Target, a cupin type-2 domain-containing protein: MSLIDFKSVAAAQAVAWKSTIVGEVGPARIKVLRMDAQAYEAEVHDYNEGLLVLDGRMMLEVGGETIVVEAGQMYLALAGTLHAVLPGSHGTLAIIDV

Starting antibody Fv: VH: QVQLLESGAELARPGASVKLSCKASGYTFTLYSIQWVRQRPGQGLEWIGAIDIKNGTTRYSQKFKGKATLTADTSSSTASMQLSSLASEDSAVYYCARWFFGMDYWGQGTSVTVSS VL: DIQMTQSPSSLSASLGGKVTITCKANQDIFGFVAWYQHKPGKGPRLLIYYAGRLASGISSRFSGSGSGRDYSFSISNLEPEDAATYYCLQSLGSIKTFGGGTKLEIK

Predicted complex (target, then binder):
């Protein structure tokens, strides 16, 4: 219940890049997903989104730049920022948003 | 129909500055960066730099630091590049382009000629 | 800045043939290579991105492949309109670098 195993939850997901809410802290939600090497369409949100890599890496295009987010790093996608997942990602991603 | 319309040809003296403009239409200007590229006569394409329209962050090729200055005006959907201290080697065609997984839309190019 | 070595610098080929152009980076660039066609008097045109994905509206006669530091680009079933100069571009990180270009003549 209070102990959350992100990797186990992510590994149980049938579909890559589909998040599951695993907890809430105040207004914030904590989600997890497993990454695969596929590219995904660009997104933009009206809220901030913390993209925390727990293991592996995430390949990200933001503002015309390519960013490799390594395990133990977070990319904080600010509201109104277009971002897209590029090919070559793998591992476990935690998401903190509202 | 994404369009990037660049300003007209420039003729300048050595030591002068010019400001090139690139007016965007057909898409949400603040969501994409604008890239700048040049081609000198008989030479290949050279990447100059980029500006993130939303936050104003600029990046420059090492070669163009101190030569080019990139700005943007979101109210007019216009990106601009100022070239300073012009010399004959700055004579070239200058392009702007939108970035989305590559430079997917390009302006028609602006010719800059520097002569004494 | 990452260096890109493009070869050959020029080549000639016959209609209906196939050509292959290569680019080599001086470090791993994770497939972040695009290919452009440039004809005199026109702006460049994006053909391939992410090493091998076709840009919107681009013929499947164009293809790209590669990984790590080594990337290639091919045109099959050559047509007269393919006469142009072709460039690779690396886009890893915040700084982009063109290869030196390859001038293709159709004879």
């Amino acid at each position: 219940m209070s102990l959350i195993d992100f990797k186990s939850v992510a590994a149980a997901q049938a579909v890559a890049w589909k998040s599951t809410i695993v907890g809430e802290v105040g207004p914030a939600r904590i989600k997890v997903l497993r990454m695969d090497a596929q590219a995904y369409e660009a997104e933009v949100h009206d809220y901030n989104e913390g993209l925390l890599v727990l293991d592996g890496r995430m390949m990200l295009e933001v503002g015309g730049e390519t960013i490799v987010v390594e395990a133990g790093q977070m990319y904080l996608a600010l509201a109104g920022t277009l971002h897209a997942v590029l090919p070559g990602s793998h591992g476990t991603l935690a998401i903190i948003d509202v | 129909q994404v369009q990037l319309l660049e300003s007209g040809a420039e003729l300048a003296r050595p030591g002068a500055s010019v400001k090139l403009s690139c007016k965007a239409s057909g898409y949400t200007f603040t969501l994409y960066s604008i890239q700048w590229v040049r081609q000198r006569p008989g030479q290949g394409l050279e990447w100059i730099g980029a500006i993130d329209i939303k936050n104003g962050t600029t990046r420059y090729s090492q070669k163009f630091k101190g030569k080019a200055t990139l700005t943007a005006d979101t109210s007019s959907s216009t990106a601009s590049m100022q070239l300073s201290s012009l010399a004959s080697e700055d004579s070239a065609v200058y392009y702007c382009a939108r970035w989305f997984f590559g430079m997917d839309y390009w302006g028609q190019g602006t010719s800059v000629t520097v002569s004494s | 800045d990452i260096q890109m070595t493009q070869s050959p610098s020029s080549l000639s080929a016959s209609l209906g043939g196939k050509v292959t152009i290569t680019c080599k980076a001086n470090q791993d660039i994770f497939g972040f290579v695009a290919w452009y066609q440039h004809k005199p008097g026109k702006g460049p045109r994006l053909l391939i991105y992410y090493a091998g994905r076709l840009a919107s509206g681009i013929s499947s006669r164009f293809s790209g492949s590669g990984s790590g530091r080594d990337y290639s680009f091919s045109i099959s079933n050559l047509e007269p309109e393919d006469a142009a100069t072709y460039y690779c571009l690396q886009s890893l990180g915040s700084i982009k670098t063109f290869g030196g270009g390859t001038k293709l003549e159709i004879k």

The site lay across strands and neighboring loops of the target. The strands supplied R57, M59, E61, E65 and T66, a mix of charged, polar and nonpolar side chains. The loops supplied a backbone-rich turn at G63 and G64 and nonpolar surface at A42, L82, A84, L86 and P87. Residues are numbered sequentially along each chain, not by an antibody scheme; those marked heavy or light belong to the binder, and all others to the target. All structures and binding outcomes were computational estimates, and none was measured.

In the starting model, heavy L31 and heavy Y32 rested against target L82, heavy K54 lay over G80, and heavy R59 formed a salt bridge with E65. In CDR-H3, heavy W99 and the backbone of heavy F101 hydrogen-bonded to E61, while heavy F100 covered A42 and L82. Light F30, light F32 and light Y50 spread over the surface from R57 and M59 to L86 and P87, and CDR-L3 made hydrogen bonds to G64 and T66. A script chose the swaps, and each round was built on and compared with the baseline, the best design up to that point.

Round 1 introduced heavy Y32V/R59L, and predicted affinity fell sharply. The variant could not be placed on the target with confidence, so its contacts were unknown. In the baseline, heavy Y32 had leaned on target L82 and heavy R59 had paired with E65. Leucine cannot balance a carboxylate, and valine has much less reach than tyrosine, so either loss could have contributed. The starting design remained the baseline.

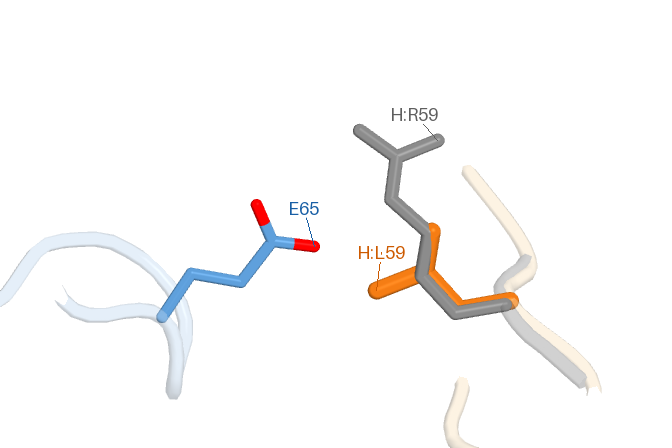
Heavy R59L near target E65, with the variant laid onto the earlier pose; in the close-ups the old side chain is gray, the new one orange and the target's residues blue. Each close-up shows one of several predicted models, with close polar atoms joined by dashes; the text follows the consensus of the predictions, so the two can differ.

In round 2, heavy F100N/light F30M left predicted binding about where it was. Heavy N100 made no stable contact where the phenylalanine had covered target A42 and L82, and light M30 kept M59 but lost R57. Meanwhile, heavy S33 settled against G63 and hydrogen-bonded to its backbone. That gain may have offset the losses, or the two rings may have contributed little. Neither swap was kept.

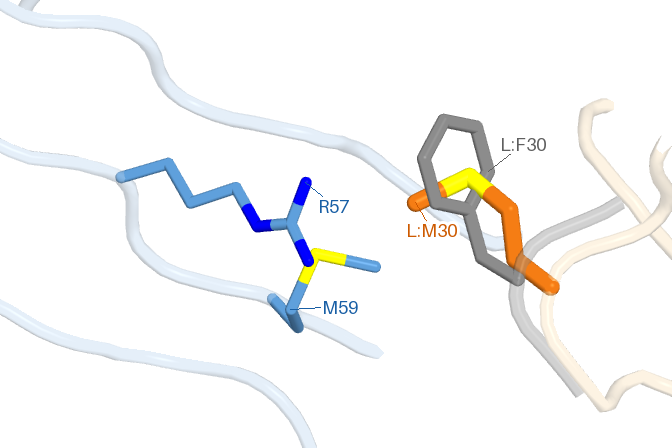
Light F30M beside target R57 and M59.

The pair in round 3, heavy F100L/light F32L, came out ahead in the prediction. Heavy L100 only grazed target A42, and light L32 retained L86 while giving up M59 and T66. Around them, heavy W99 closed on E61, light Y50 reached A39, and light G93 gained a backbone hydrogen bond to T66, although heavy F101 lost its hold on E61 and A84. The smaller, still nonpolar side chains may have let neighboring residues seat better, but neither swap was tested alone. Both entered the baseline.

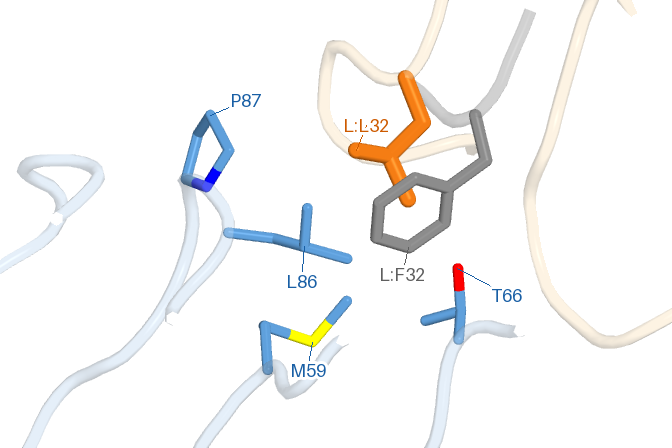
Light F32L with target M59, T66, L86 and P87.

Round 4 tested heavy W99F/F101H, and computed binding went up. Heavy F99 lacked the tryptophan's hydrogen bond to target E61 but still lay against E61 and G64. Heavy H101 restored a backbone hydrogen bond to E61, at a position where the phenylalanine had been left only brushing the target. Because that bond came from the main chain, any benefit of histidine may have lain in how the loop sat, with a smaller, more polar ring beside an acidic residue. The two swaps were carried forward together.

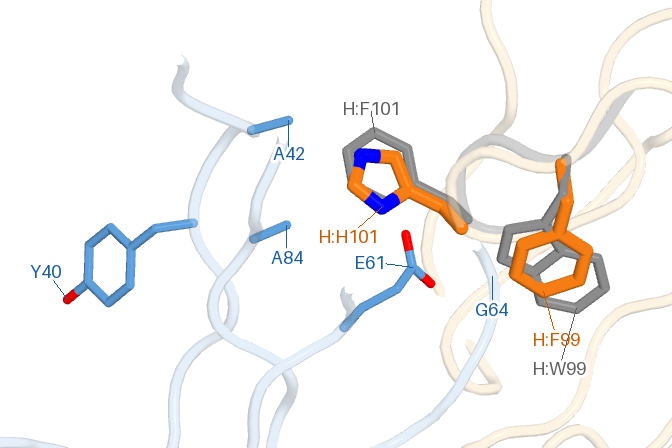
Heavy W99F/F101H among target Y40, A42, E61, G64 and A84.

Light L32D, the only swap in round 5, was predicted to be very harmful. No reliable binding pose emerged. The leucine had rested on target L86, and aspartate would have put a short, charged side chain against that nonpolar surface. The likely cost was lost hydrophobic contact, together with stripping water from a carboxylate that had no partner. Light L32 was retained.

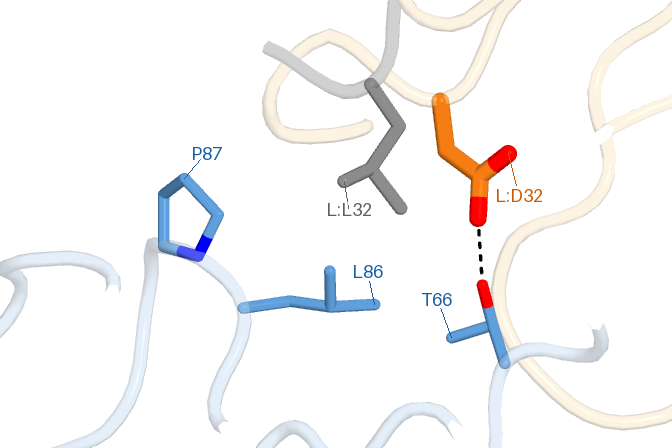
Light L32D facing target T66, L86 and P87.

Round 6 combined light R53V/L92I, which was predicted to be harmless but no improvement. Light R53 had touched target A39 and hydrogen-bonded to its backbone, whereas the valine made no lasting contact. Light I92 met T66 much as the leucine had. The arginine's bond therefore seemed dispensable, as exposed hydrogen bonds often are when water can replace them. The baseline did not change.

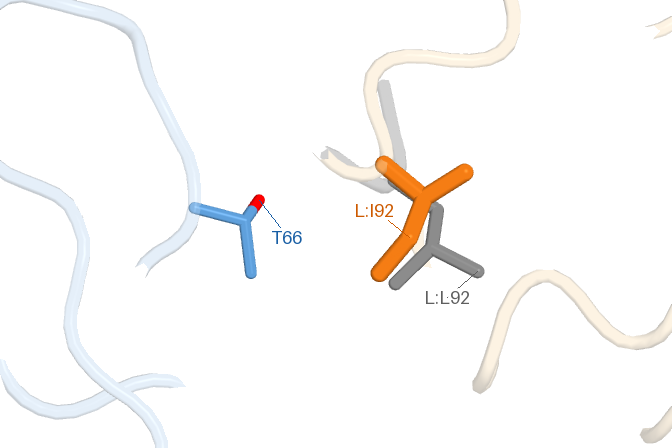
Light L92I next to target T66.

With light L92F in round 7, predicted affinity rose. The leucine had contacted only target T66, but the phenylalanine spanned M59, T66 and V68. Light F30 also gained contact with R57, and light L32 with P87. Light G93 lost its hydrogen bonds to T66 and light S94 left E65, so the wider nonpolar coverage apparently outweighed those contacts. As a lone swap, light L92F could be credited with the gain, and it joined the baseline.

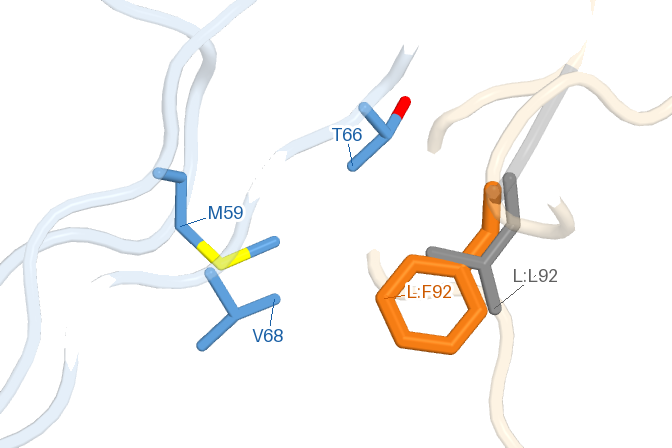
Light L92F with target M59, T66 and V68.

Heavy L31S came out behind in the prediction in round 8. Serine still touched target L82, so the pattern of contacts did not explain the decline. A small hydroxyl-bearing side chain plausibly buried less of the target leucine than another leucine did. Heavy L31 stayed.

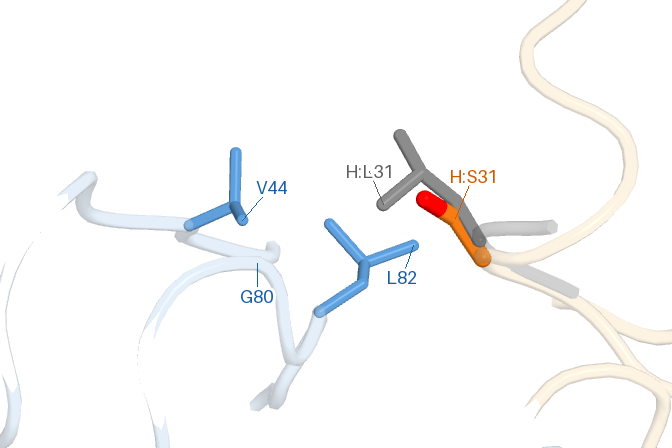
Heavy L31S near target V44, G80 and L82.

In round 9, heavy Y32T made no appreciable difference to computed binding. Threonine kept only a glancing contact with target L82, and light R53 regained its hydrogen bond to the A39 backbone. The tyrosine ring thus appeared less important than its neighbor, heavy L31. This also cast suspicion on heavy R59L in round 1, although the substitute at heavy 32 and the background had both differed. The swap was not adopted.

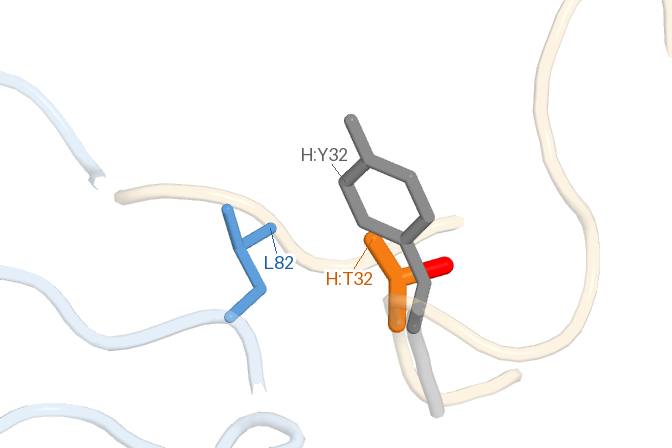
Heavy Y32T beside target L82.

Round 10 brought heavy L31V/L100Y, and computed binding dropped steeply. Heavy V31 still met target L82, and heavy Y100 lay against A42 and L82, which the leucine had only skimmed. Light R53 again bonded to A39, while light L32 lost T66. These modest changes did not account for so large a drop. The shorter valine may have covered L82 poorly, or the tyrosine may have shifted the fit between the chains and the target. Both swaps were discarded.

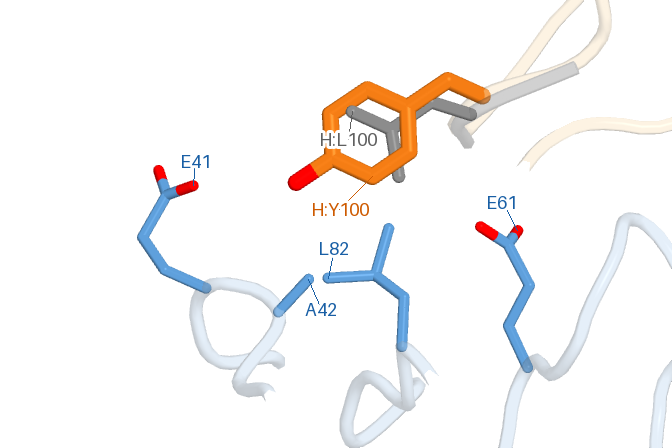
Heavy L100Y among target E41, A42, E61 and L82.

For heavy L31A/light L32E in round 11, the prediction was strongly unfavorable. The antibody adopted a different pose. Heavy A31 left target L82 and formed a main-chain hydrogen bond with V44, while light E32 left T66, L86 and P87 to hydrogen-bond with N48 and contact L78. Removing both leucines probably undermined the original arrangement, and the new polar contacts did not compensate. The baseline was kept.

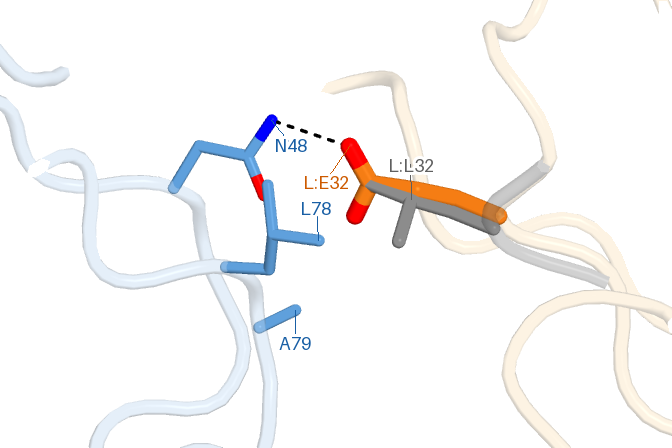
Light L32E with target N48, L78 and A79, the earlier binder laid onto the variant's pose.

Round 12 paired heavy L31T/light R53A, and the variant fell far behind in the prediction. Heavy T31 remained against target L82, and light A53 lost what had been a marginal contact with A39. The contacts offered little explanation. Since light R53 had been replaced without evident cost in round 6 and heavy L31S had been harmful alone, the threonine was the likelier cause, though it was not isolated. Neither swap was retained.

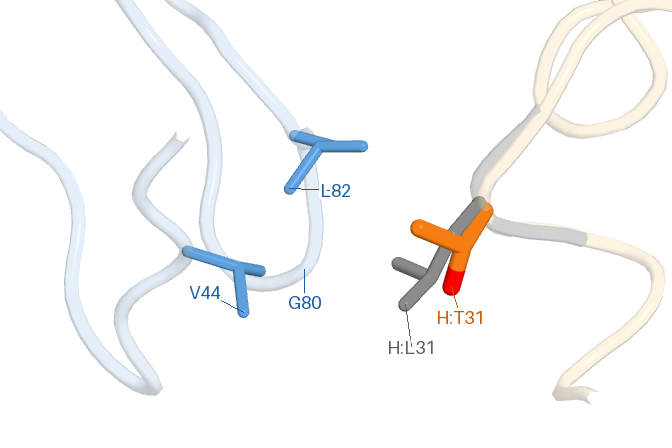
Heavy L31T near target V44, G80 and L82.

Predicted affinity fell markedly in round 13, with heavy F99S/light K96N. Serine hardly reached target G64 and no longer covered E61, and the shorter asparagine lost the lysine's hydrogen bond to the G64 backbone. The salt bridge from heavy R59 to E65 also disappeared. Heavy L100 moved against E61 and L82, and light Y50 hydrogen-bonded to E61, without making up the difference. Both swaps removed contacts at the same glycine turn, which suggested that this region helped anchor the antibody. The baseline stood.

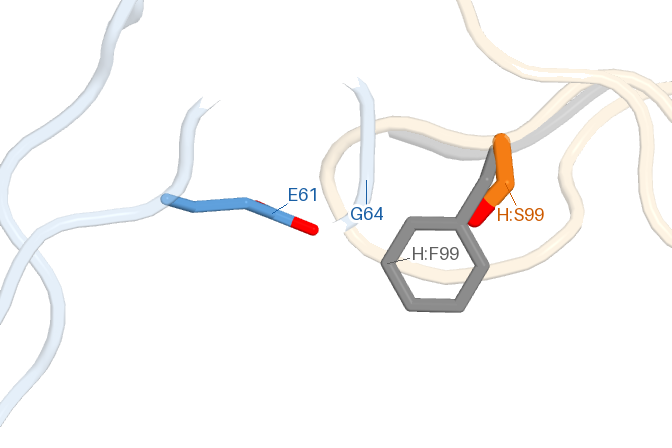
Heavy F99S beside target E61 and G64.

Heavy Y32D/light L32K, in round 14, was predicted to be highly damaging. The model gave no dependable pose. Both swaps put charge where nonpolar contacts had been, against target L82 for heavy 32 and against T66, L86 and P87 for light 32. With rounds 5 and 11, this suggested that light 32 tolerated neither sign of charge, although the aspartate at heavy 32 could have shared the blame here. The pair was dropped.

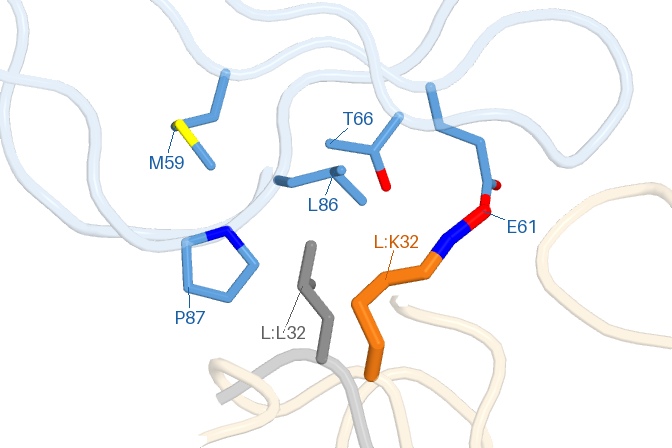
Light L32K with target M59, E61, T66, L86 and P87.

In round 15, heavy K54H/light Y50V sent computed binding down. Heavy H54 exchanged the lysine's contact with target G80 for a hydrogen bond to T81. Light V50 reached only P87, whereas the tyrosine had also covered A39 and L86, and light R53 came in to contact and hydrogen-bond with A39. The loss of the broad ring over nonpolar surface was a plausible cause, but an effect of the histidine could not be excluded. The baseline was unchanged.

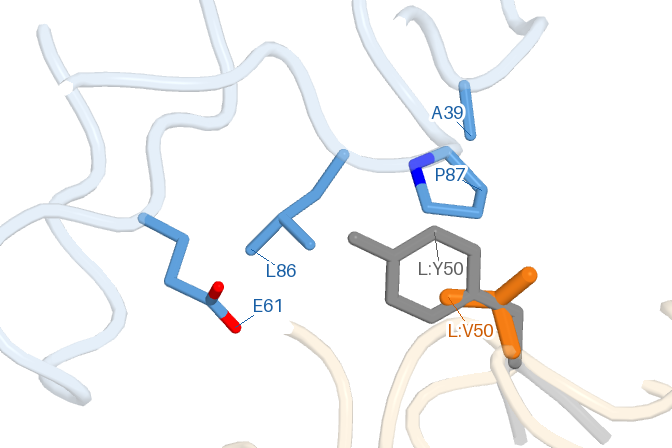
Light Y50V among target A39, E61, L86 and P87.

Round 16 tried light F92Y, which came out roughly level in the prediction. Tyrosine preserved the contacts with target M59 and T66 but not with V68. The ring seemed to supply most of the benefit at this position, and the added hydroxyl made no hydrogen bond to the target. Light F92 was kept.

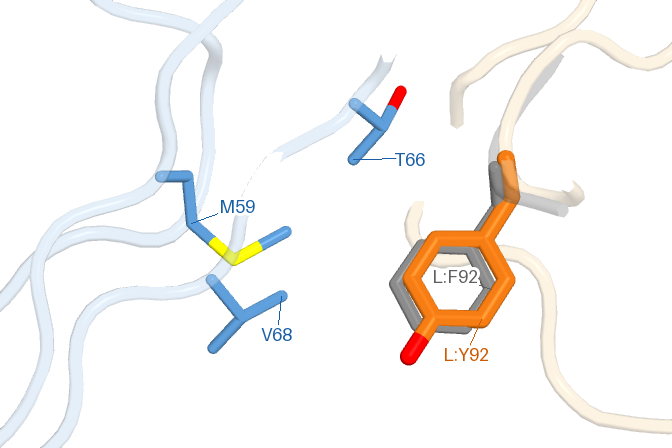
Light F92Y with target M59, T66 and V68.

With heavy F99S/light F92H in round 17, predicted affinity fell a long way. No trustworthy pose was obtained. Serine removed the ring that had lain over target E61 and G64, and histidine offered a smaller, more polar ring to M59, T66 and V68. Heavy F99S had also been present in the large decline of round 13, which implicated it without clearing the histidine. Neither swap was carried forward.

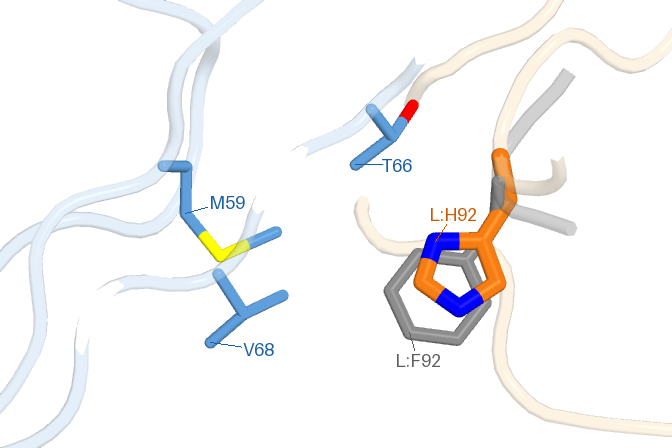
Light F92H with target M59, T66 and V68.

The best design overall was that of round 7, carrying heavy W99F/F100L/F101H and light F32L/L92F. It came out far ahead of the starting antibody in the prediction, and its interface was modelled with confidence.

Final antibody Fv: VH: QVQLLESGAELARPGASVKLSCKASGYTFTLYSIQWVRQRPGQGLEWIGAIDIKNGTTRYSQKFKGKATLTADTSSSTASMQLSSLASEDSAVYYCARFLHGMDYWGQGTSVTVSS VL: DIQMTQSPSSLSASLGGKVTITCKANQDIFGLVAWYQHKPGKGPRLLIYYAGRLASGISSRFSGSGSGRDYSFSISNLEPEDAATYYCLQSFGSIKTFGGGTKLEIK

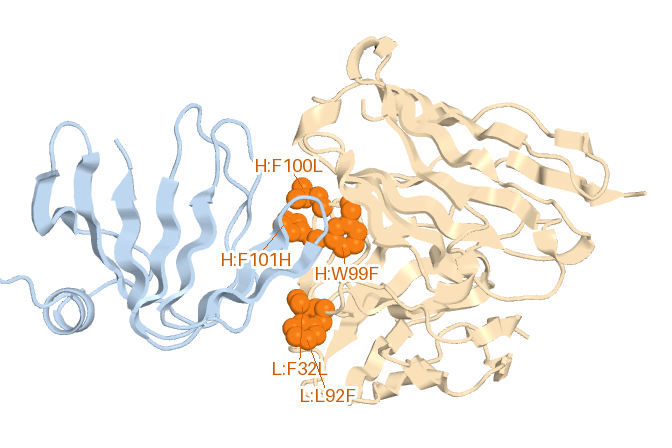
The whole final complex, with the target in pale blue, the binder in pale orange and the side chains that differ from the start as orange spheres.

The predictions favored nonpolar side chains of suitable size around a polar center. The best-supported choices were phenylalanine, or about equally tyrosine, at light 92 over target M59 and T66; leucine at light 32 against T66, L86 and P87; and leucine at heavy 31 against L82. Evidence from paired swaps also favored a ring at heavy 99 over E61 and G64, tyrosine at light 50 across A39, L86 and P87, and leucine and histidine at heavy 100 and 101. The modelled polar anchors were heavy R59 with E65, light K96 and heavy S33 with the backbones of G64 and G63, and the main chains of heavy H101 and light S91 with E61 and T66, though none was tested alone. Light 53 appeared tolerant, and heavy 32 accepted threonine. The predictions argued against charge at light 32, smaller side chains at heavy 31 and serine at heavy 99, and they gave no support to trading good nonpolar coverage for a peripheral hydrogen bond.